# Design review: a nanobody against a bacterial anti-sigma factor antagonist

The starting design is a 119-residue nanobody modelled against a largely helical face of its target, a bacterial anti-sigma factor antagonist. Structures and binding effects alike are computed, not measured.

Target sequence: MDFESTSERILVLGIKELTSANAAAVKDDVRRCIRPGHRALDIDMSDVRILDSSGLGTLIALHKVMCQQNGLVRIMNPTPIVEQVLELTRLHRLLEITRQ

Starting design: QVQLQESGGGLVQPGGSLRLSCAASGFTSGILAMYWVRQAPEKGLEWVSTILQAADFKYYKDSVKGRFTVSRDNAKNTLYLQMNSLKPEDAAQYYCATLVMTRGLINYRGQGTQVTVSS

Structure prediction before any mutation:
């Protein structure tokens, strides 16, 4: 898992899954990289094929952190299965989906 | 054999309350979320509320926020929807649904329970 950061944006790269195996570690590592000036947390999910309830919990936890500083979480290039999860749960109402 | 059974629908006056229940059976693991959708005559399915398994995180369609409360009893595998201050526009067939991730994504939906709001 890798990070790219500007003064206003943090980008998380290299996630292959977001499950009980790694969700807590991802949450903690990303939270340590968020600065008060960040307004966007972008998570590249183009390679994520596995997402369980622990993974969703991590996305919600990060969403709450960003909301507290008037920012947002953007899910970049979700796979079809991840996009279905976000749409069926209606989490796409809380998390911005971005395609590039 | 996953099964979802809704109950608690009925006829209520405007401003009244109902509590819907959804008993879930046949699930093993992999539940991501449970949620309520509704369908009024000649309308499509409309999402009402979701509760996430892991975070106990709840969220609602704007028009029901503050009036409806979703909850679940994990020990009984039962989803609830407490509906207060009911309005005529809330009248619909209400369906319980469960989103499960195993080898693929599966959405289970029950038979529904009818909510009628009339003066």
């Amino acid at each position: 898992m890798d990070f790219e950061s500007t003064s206003e944006r943090i980008l998380v790269l290299g996630i292959k899954e977001l499950t009980s195996a790694n969700a807590a570690a991802v949450k903690d590592d990303v939270r340590r990289c968020i600065r008060p000036g960040h307004r966007a947390l972008d998570i590249d999910m183009s390679d994520v094929r596995i997402l369980d309830s622990s993974g969703l919990g991590t996305l919600i936890a990060l969403h709450k952190v960003m909301c507290q500083q008037n920012g947002l979480v953007r899910i970049m290039n979700p796979t079809p299965i991840v996009e279905q999860v976000l749409e069926l749960t209606r989490l796409h109402r809380l998390l911005e989906i971005t395609r590039q | 054999q996953v099964q979802l059974q809704e109950s608690g629908g009925g006829l209520v006056q405007p401003g009244g309350s109902l509590r819907l229940s959804c008993a879930a059976s046949g699930f093993t693991s992999g539940i991501l979320a449970m949620y309520w959708v509704r369908q009024a005559p000649e309308k499509g399915l409309e999402w009402v509320s979701t509760i996430l398994q892991a975070a106990d995180f709840k969220y609602y369609k704007d028009s029901v926020k503050g009036r409806f409360t979703v909850s679940r009893d994990n020990a009984k595998n039962t989803l609830y929807l407490q509906m207060n201050s009911l309005k005529p526009e809330d009248a619909a067939q209400y369906y319980c649904a469960t989103l499960v991730m195993t080898r693929g994504l599966i959405n289970y939906r029950g038979q529904g329970t009818q909510v009628t709001v009339s003066s």

Numbering is sequential along each chain, and residues are the binder's unless marked as the target's. In CDR1, L32 rests against target D52, S53, L56 and V85. In CDR2, A54 meets target S53, while L52, F57 and Y59 cover target I60, K64, T89, R90, L91 and L94. Framework W47 lies against target R90 and R93. CDR3 sets L99, M101 and L105 along the target helix bearing I81, Q84, V85 and L88.

## Trial 1: A55→V + I106→H

A55 in CDR2 grazes target G57, and I106 in CDR3 has no lasting contact. After these changes, the binder is predicted to bind more tightly, and this becomes the working design.

V55 settles against target G57, H106 makes no stable contact, and L52 leaves target T89. Glycine has no side chain, so valine plausibly fills space that alanine leaves open, though its effect is not isolated.

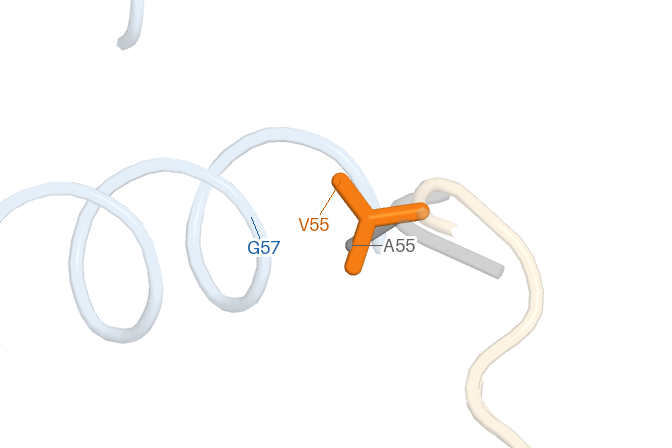
A55→V beside target G57, with the old side chain gray, the new one orange and the target blue. In every panel, a dashed line is a polar contact in that particular model; the discussion ignores those that don't recur across predictions.

## Trial 2: F57→D + M101→L

F57 in CDR2 lies across target I60, K64 and L94, and M101 in CDR3 touches target I81. If tested, this pair is expected to come out far behind the working design.

D57 keeps target I60 and forms a salt bridge with target K64 but loses target L94, while L101 still meets target I81. An exposed charge pair probably cannot repay the loss of a ring covering nonpolar surface.

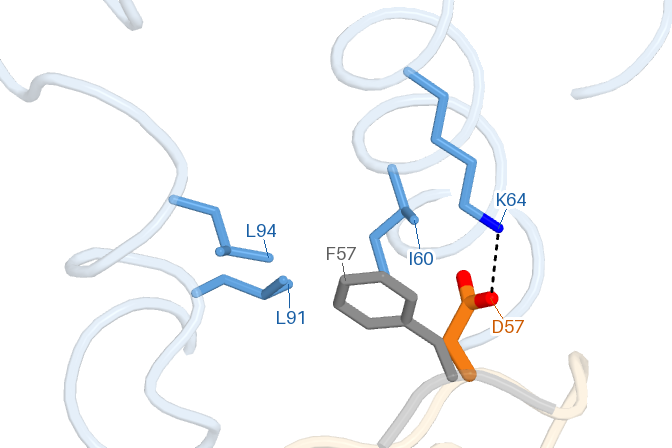
F57→D with target I60, K64, L91 and L94.

## Trial 3: G30→S + V55→A

G30 in CDR1 has no regular partner, while V55 sits against target G57. In this variant, binding is predicted to be weaker than in the working design.

S30 finds no partner either, and A55 only skims target G57 and I60. L52 regains target T89. The reversal supports valine as the useful part of trial 1, although serine could carry its own cost.

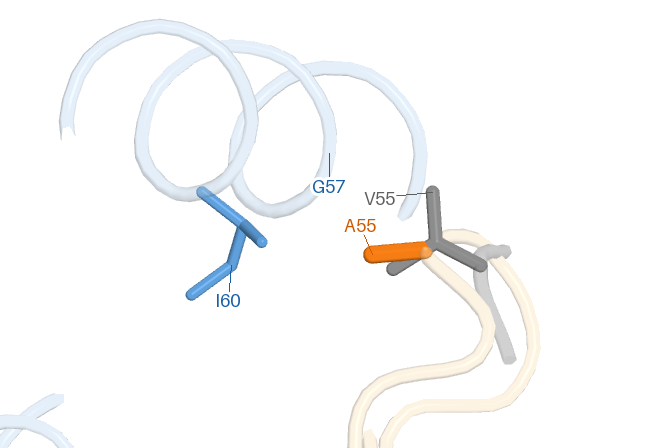
V55→A near target G57 and I60.

## Trial 4: F57→L + N107→I

F57 spans target I60, K64 and L94, and N107 in CDR3 brushes target L88. The predicted effect on binding is a decrease from the working design.

L57 reaches only target I60, and I107 remains peripheral. W47 loses target R93, and T50 loses its hydrogen bond to the backbone of target T89. Hydrophobicity alone seems insufficient at 57, where the ring's reach may matter.

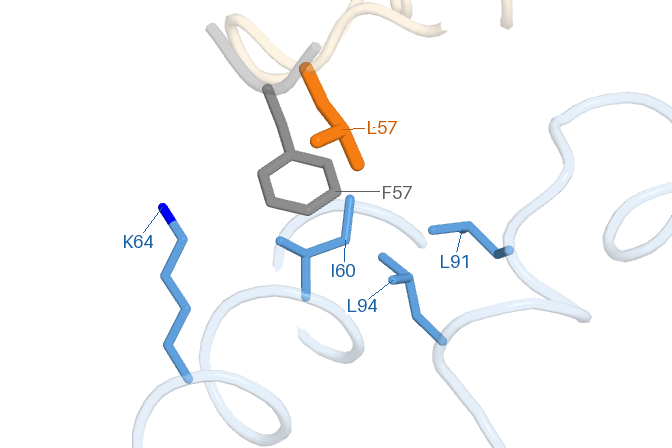
F57→L among target I60, K64, L91 and L94.

## Trial 5: M101→L + L105→I

In CDR3, M101 touches target I81, and L105 covers target I81, Q84 and V85. After both changes, the binder is expected to bind more loosely than the working design.

L101 keeps its contact, but I105 shifts to target Q84 and L88, and L99 loses target V85. Isoleucine branches closer to the backbone than leucine and may fit this helix less well.

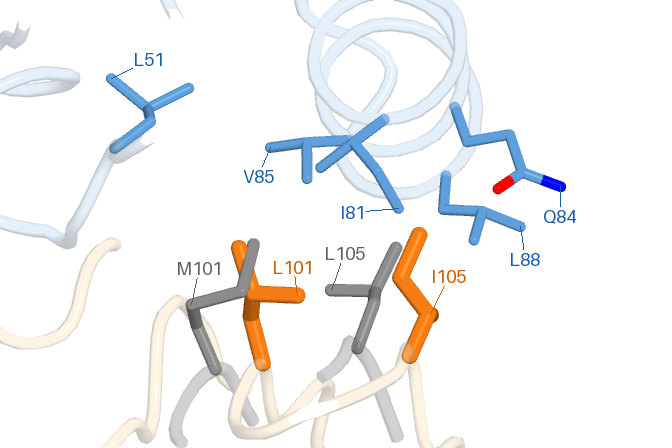
M101→L + L105→I with target L51, I81, Q84, V85 and L88.

## Trial 6: I31→V + N107→E

I31 in CDR1 makes glancing contact with target S53, as N107 does with target L88. In a test, this variant is expected to come out ahead of the working design, so both changes carry forward.

V31 and E107 touch the same residues just as lightly. The contacts do not explain the gain.

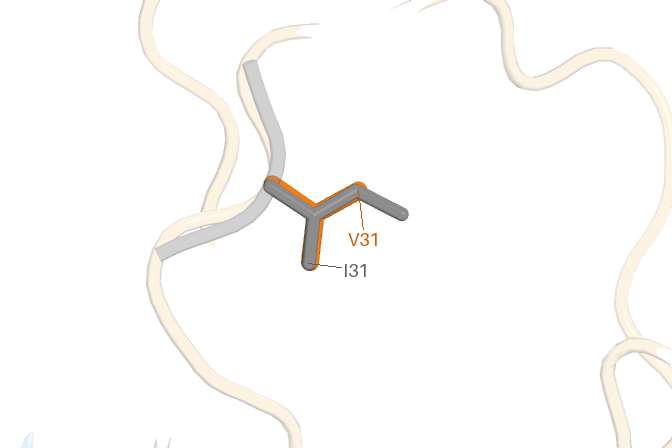
I31→V, with no target residue near enough to draw.

## Trial 7: F57→L + L99→K

F57 covers target I60, K64 and L94, while L99 in CDR3 rests on target V85 and L88. This variant's hold on the target is predicted to be far weaker than the working design's.

The binder cannot be placed reliably, so its contacts are unknown. The result is poorer than with L57 in trial 4, suggesting an added cost for putting lysine's charge against nonpolar side chains.

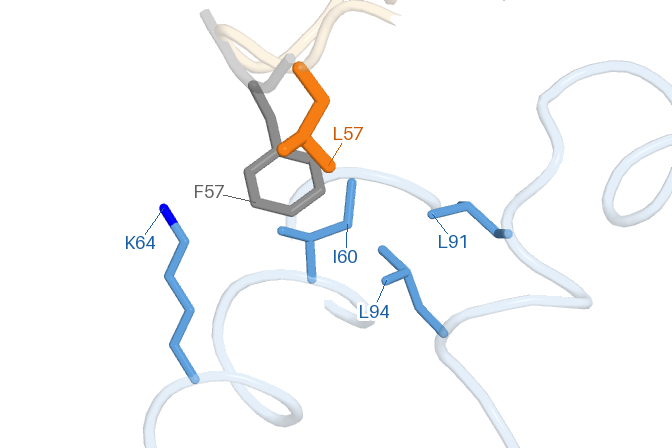
F57→L alongside target I60, K64, L91 and L94.

## Trial 8: T50→Y + F57→V

T50 in CDR2 hydrogen-bonds to the backbone of target T89, and F57 contacts target I60, K64 and L94. The computed result is a large drop in binding from the working design.

The modelled placement is too uncertain to read. Tyrosine may crowd the space threonine occupies, and valine may be too short to replace the ring, but the effects cannot be separated.

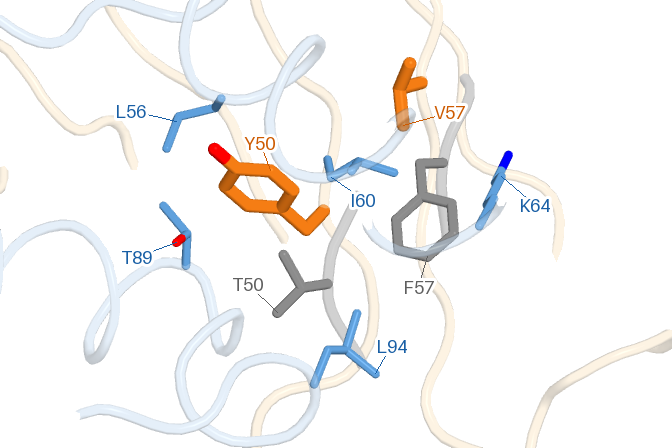
T50→Y + F57→V with target L56, I60, K64, T89 and L94.

## Trial 9: Y59→Q + M101→L

Y59 in CDR2 lies against target T89, R90 and L91 and hydrogen-bonds to the backbone of target T89. M101 meets target I81. With these changes, the binder is predicted to hold less tightly than the working design.

Q59 bonds to the backbone of target T89 and R90 but loses target L91, and F57 loses target K64. Polar bonds seem a poor trade for ring packing. L101 keeps target I81, yet may share the cost.

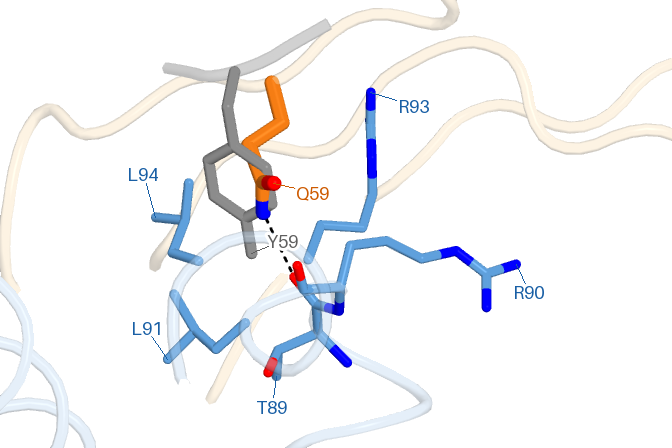
Y59→Q with target T89, R90, L91, R93 and L94.

## Trial 10: V31→L + L105→S

V31 skims target S53, while L105 nestles against target I81, Q84 and V85. If tested, the pair is expected to fall far behind the working design.

L31 stays marginal. S105 hydrogen-bonds to target Q84 but gives up leucine's packing. Uncovering the helix's nonpolar face is the likely cause, in line with trial 5.

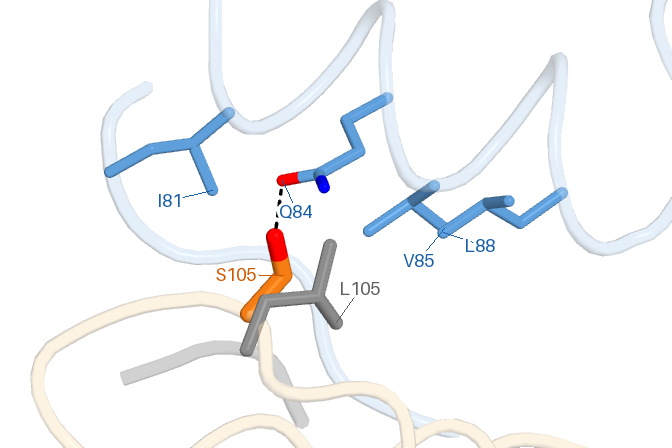
L105→S facing target I81, Q84, V85 and L88.

## Trial 11: A54→K + L99→N

A54 touches target S53, and L99 contacts target V85 and L88. In this variant, modelled binding is much weaker than in the working design.

K54 still meets target S53, but N99 retains only target L88. V55 leaves target G57, and T50 loses its hydrogen bond. Asparagine probably suits the hydrophobic patch poorly, though the bulkier lysine could also unsettle CDR2.

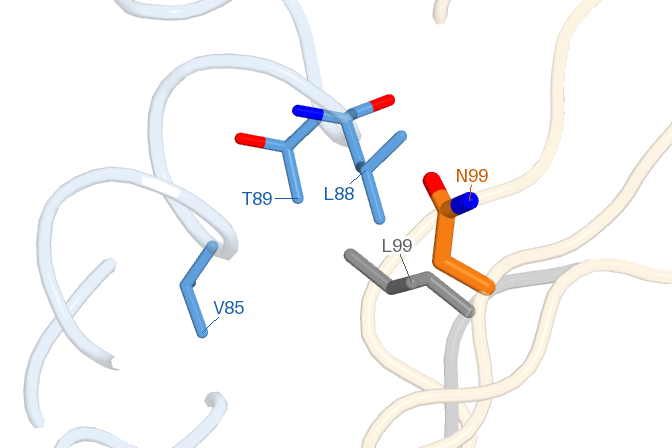
L99→N near target V85, L88 and T89.

## Trial 12: V55→I + Y59→W

V55 rests on target G57, and Y59 engages target T89, R90 and L91. The expected effect is a decrease in binding relative to the working design.

I55 adds target I60 as L52 loses it. W59 adds target L94, and its hydrogen bond moves to the backbone of target R90. The larger side chains reach further but may disturb their neighbours' fit.

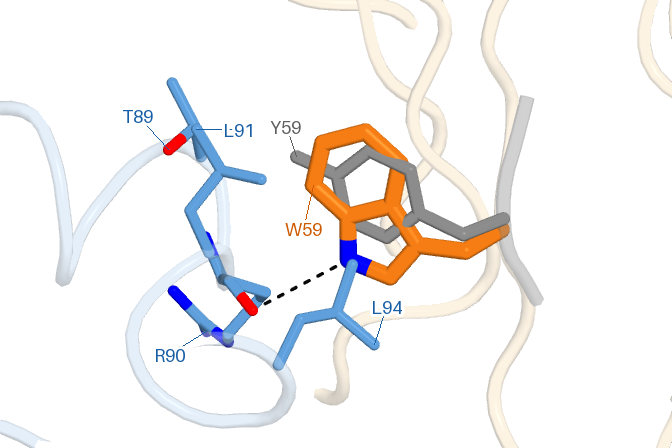
Y59→W with target T89, R90, L91 and L94.

## Trial 13: K58→S + Y59→F

K58 in CDR2 has no persistent contact. Y59 meets target T89, R90 and L91, with a hydrogen bond to the first one's backbone. After these changes, the binder is predicted to bind more tightly, and the variant becomes the working design.

F59 gives up that bond and lies against target R90, L91 and L94, while T50 closes in on target T89. A plain ring may suit this leucine-lined site better. S58 has no steady partner, but removing a positive charge could also help near a target face bearing lysine and arginines.

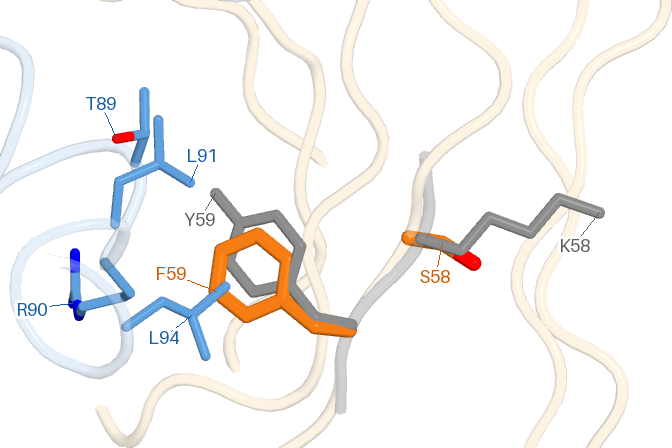
K58→S + Y59→F with target T89, R90, L91 and L94.

## Trial 14: F59→D + L99→F

F59 covers target R90, L91 and L94, and L99 covers target V85 and L88. If tested, this variant is expected to trail the working design by a wide margin.

D59 forms a salt bridge with target R90 but abandons both leucines. F99 loses target V85, and T50 disengages from target T89. As in trial 2, a charge pair appears not to replace a ring, and F99 may also be too bulky.

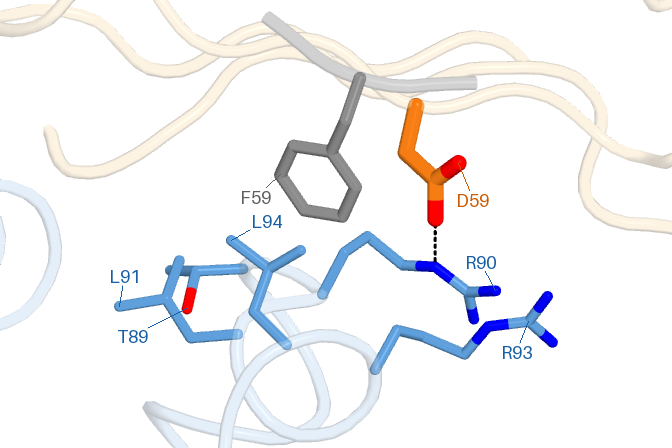
F59→D with target T89, R90, L91, R93 and L94.

## Trial 15: L32→Y + F59→N

L32 in CDR1 contacts target D52, S53, L56 and V85, while F59 sits on target R90, L91 and L94. Here, binding is predicted to be far weaker than in the working design.

Y32 keeps leucine's partners and adds packing and a backbone hydrogen bond with target L51. N59 merely brushes target R90 and L94, making the lost ring the likelier cause.

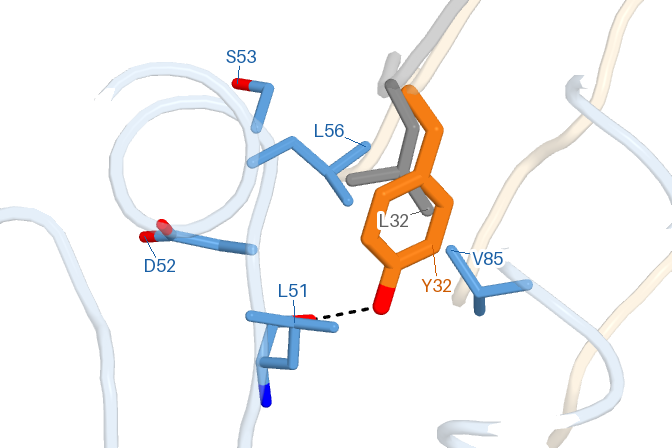
L32→Y amid target L51, D52, S53, L56 and V85.

## Trial 16: L32→S + M101→F

L32 bridges target D52, S53, L56 and V85, and M101 touches target I81. The predicted effect is a large decrease in binding from the working design.

S32 bonds to the backbone of target L51 but keeps only target D52 of its former partners. F101 spreads over target I50, L51, I81 and V85. Serine probably leaves a gap, and the new ring either fails to compensate or adds strain.

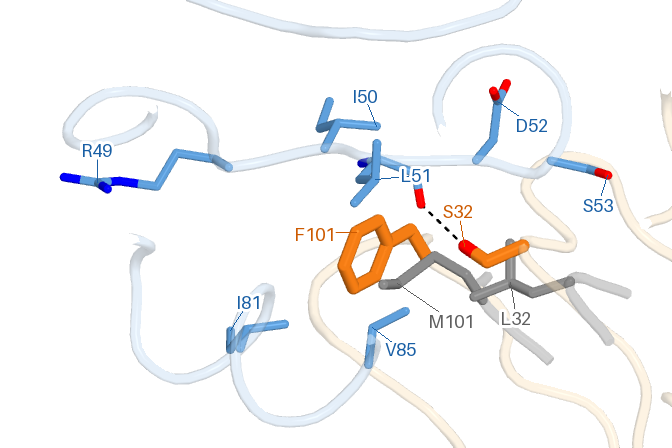
L32→S + M101→F with target residues including I50, L51, D52, I81 and V85.

## Trial 17: V31→Y + L32→Y

V31 grazes target S53, and L32 meets target D52, S53, L56 and V85. After both changes, the binder is expected to bind about as before, and the working design stays unchanged.

Y31 remains peripheral. Y32 bonds to the backbone of target L51 and keeps target D52, L56 and V85, while binder Q53 picks up target S53. Tyrosine thus seems tolerated at 32, which further implicates F59→N in trial 15.

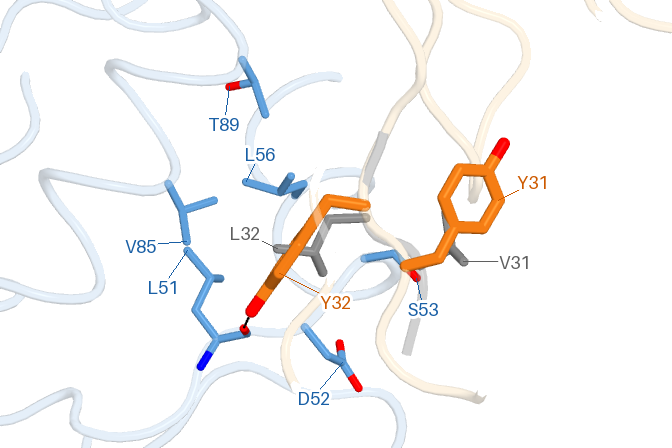
V31→Y + L32→Y with target L51, D52, S53, L56, V85 and T89.

## The final design

The best design comes from trial 13 and is predicted to bind far better than the start, with a confidently modelled interface. It carries I31→V + A55→V + K58→S + Y59→F + I106→H + N107→E.

Final sequence: QVQLQESGGGLVQPGGSLRLSCAASGFTSGVLAMYWVRQAPEKGLEWVSTILQAVDFSFYKDSVKGRFTVSRDNAKNTLYLQMNSLKPEDAAQYYCATLVMTRGLHEYRGQGTQVTVSS

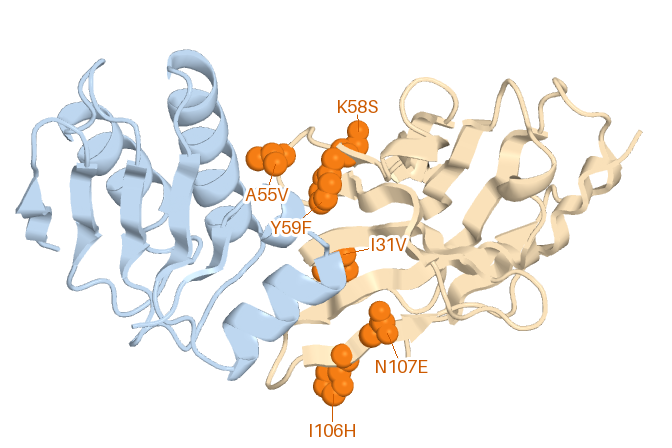
The final complex, with the target pale blue, the binder pale orange and side chains that differ from the start as orange spheres.

## What this target wants

The predictions favor closely fitted hydrophobic side chains, though paired changes make each preference an inference. In CDR2, they favor phenylalanine at 57, over target I60, K64 and L94, and at 59, over target R90, L91 and L94. Valine at 55 suits the space beside target G57. T50 bonds to the backbone of target T89, and W47, never varied, lies against target R90 and R93.

Along the target helix from I81 to L88, the predictions favor leucines at binder positions 99 and 105, with methionine retained at 101. Position 32 appears to need enough bulk to reach target L56 and V85, which leucine and tyrosine both supply.

The predictions argue against trading this packing for charged or small polar side chains, even when a salt bridge or hydrogen bond results. They also discourage aliphatic replacements at 57, isoleucine at 105, and extra bulk such as tryptophan at 59 or phenylalanine at 99.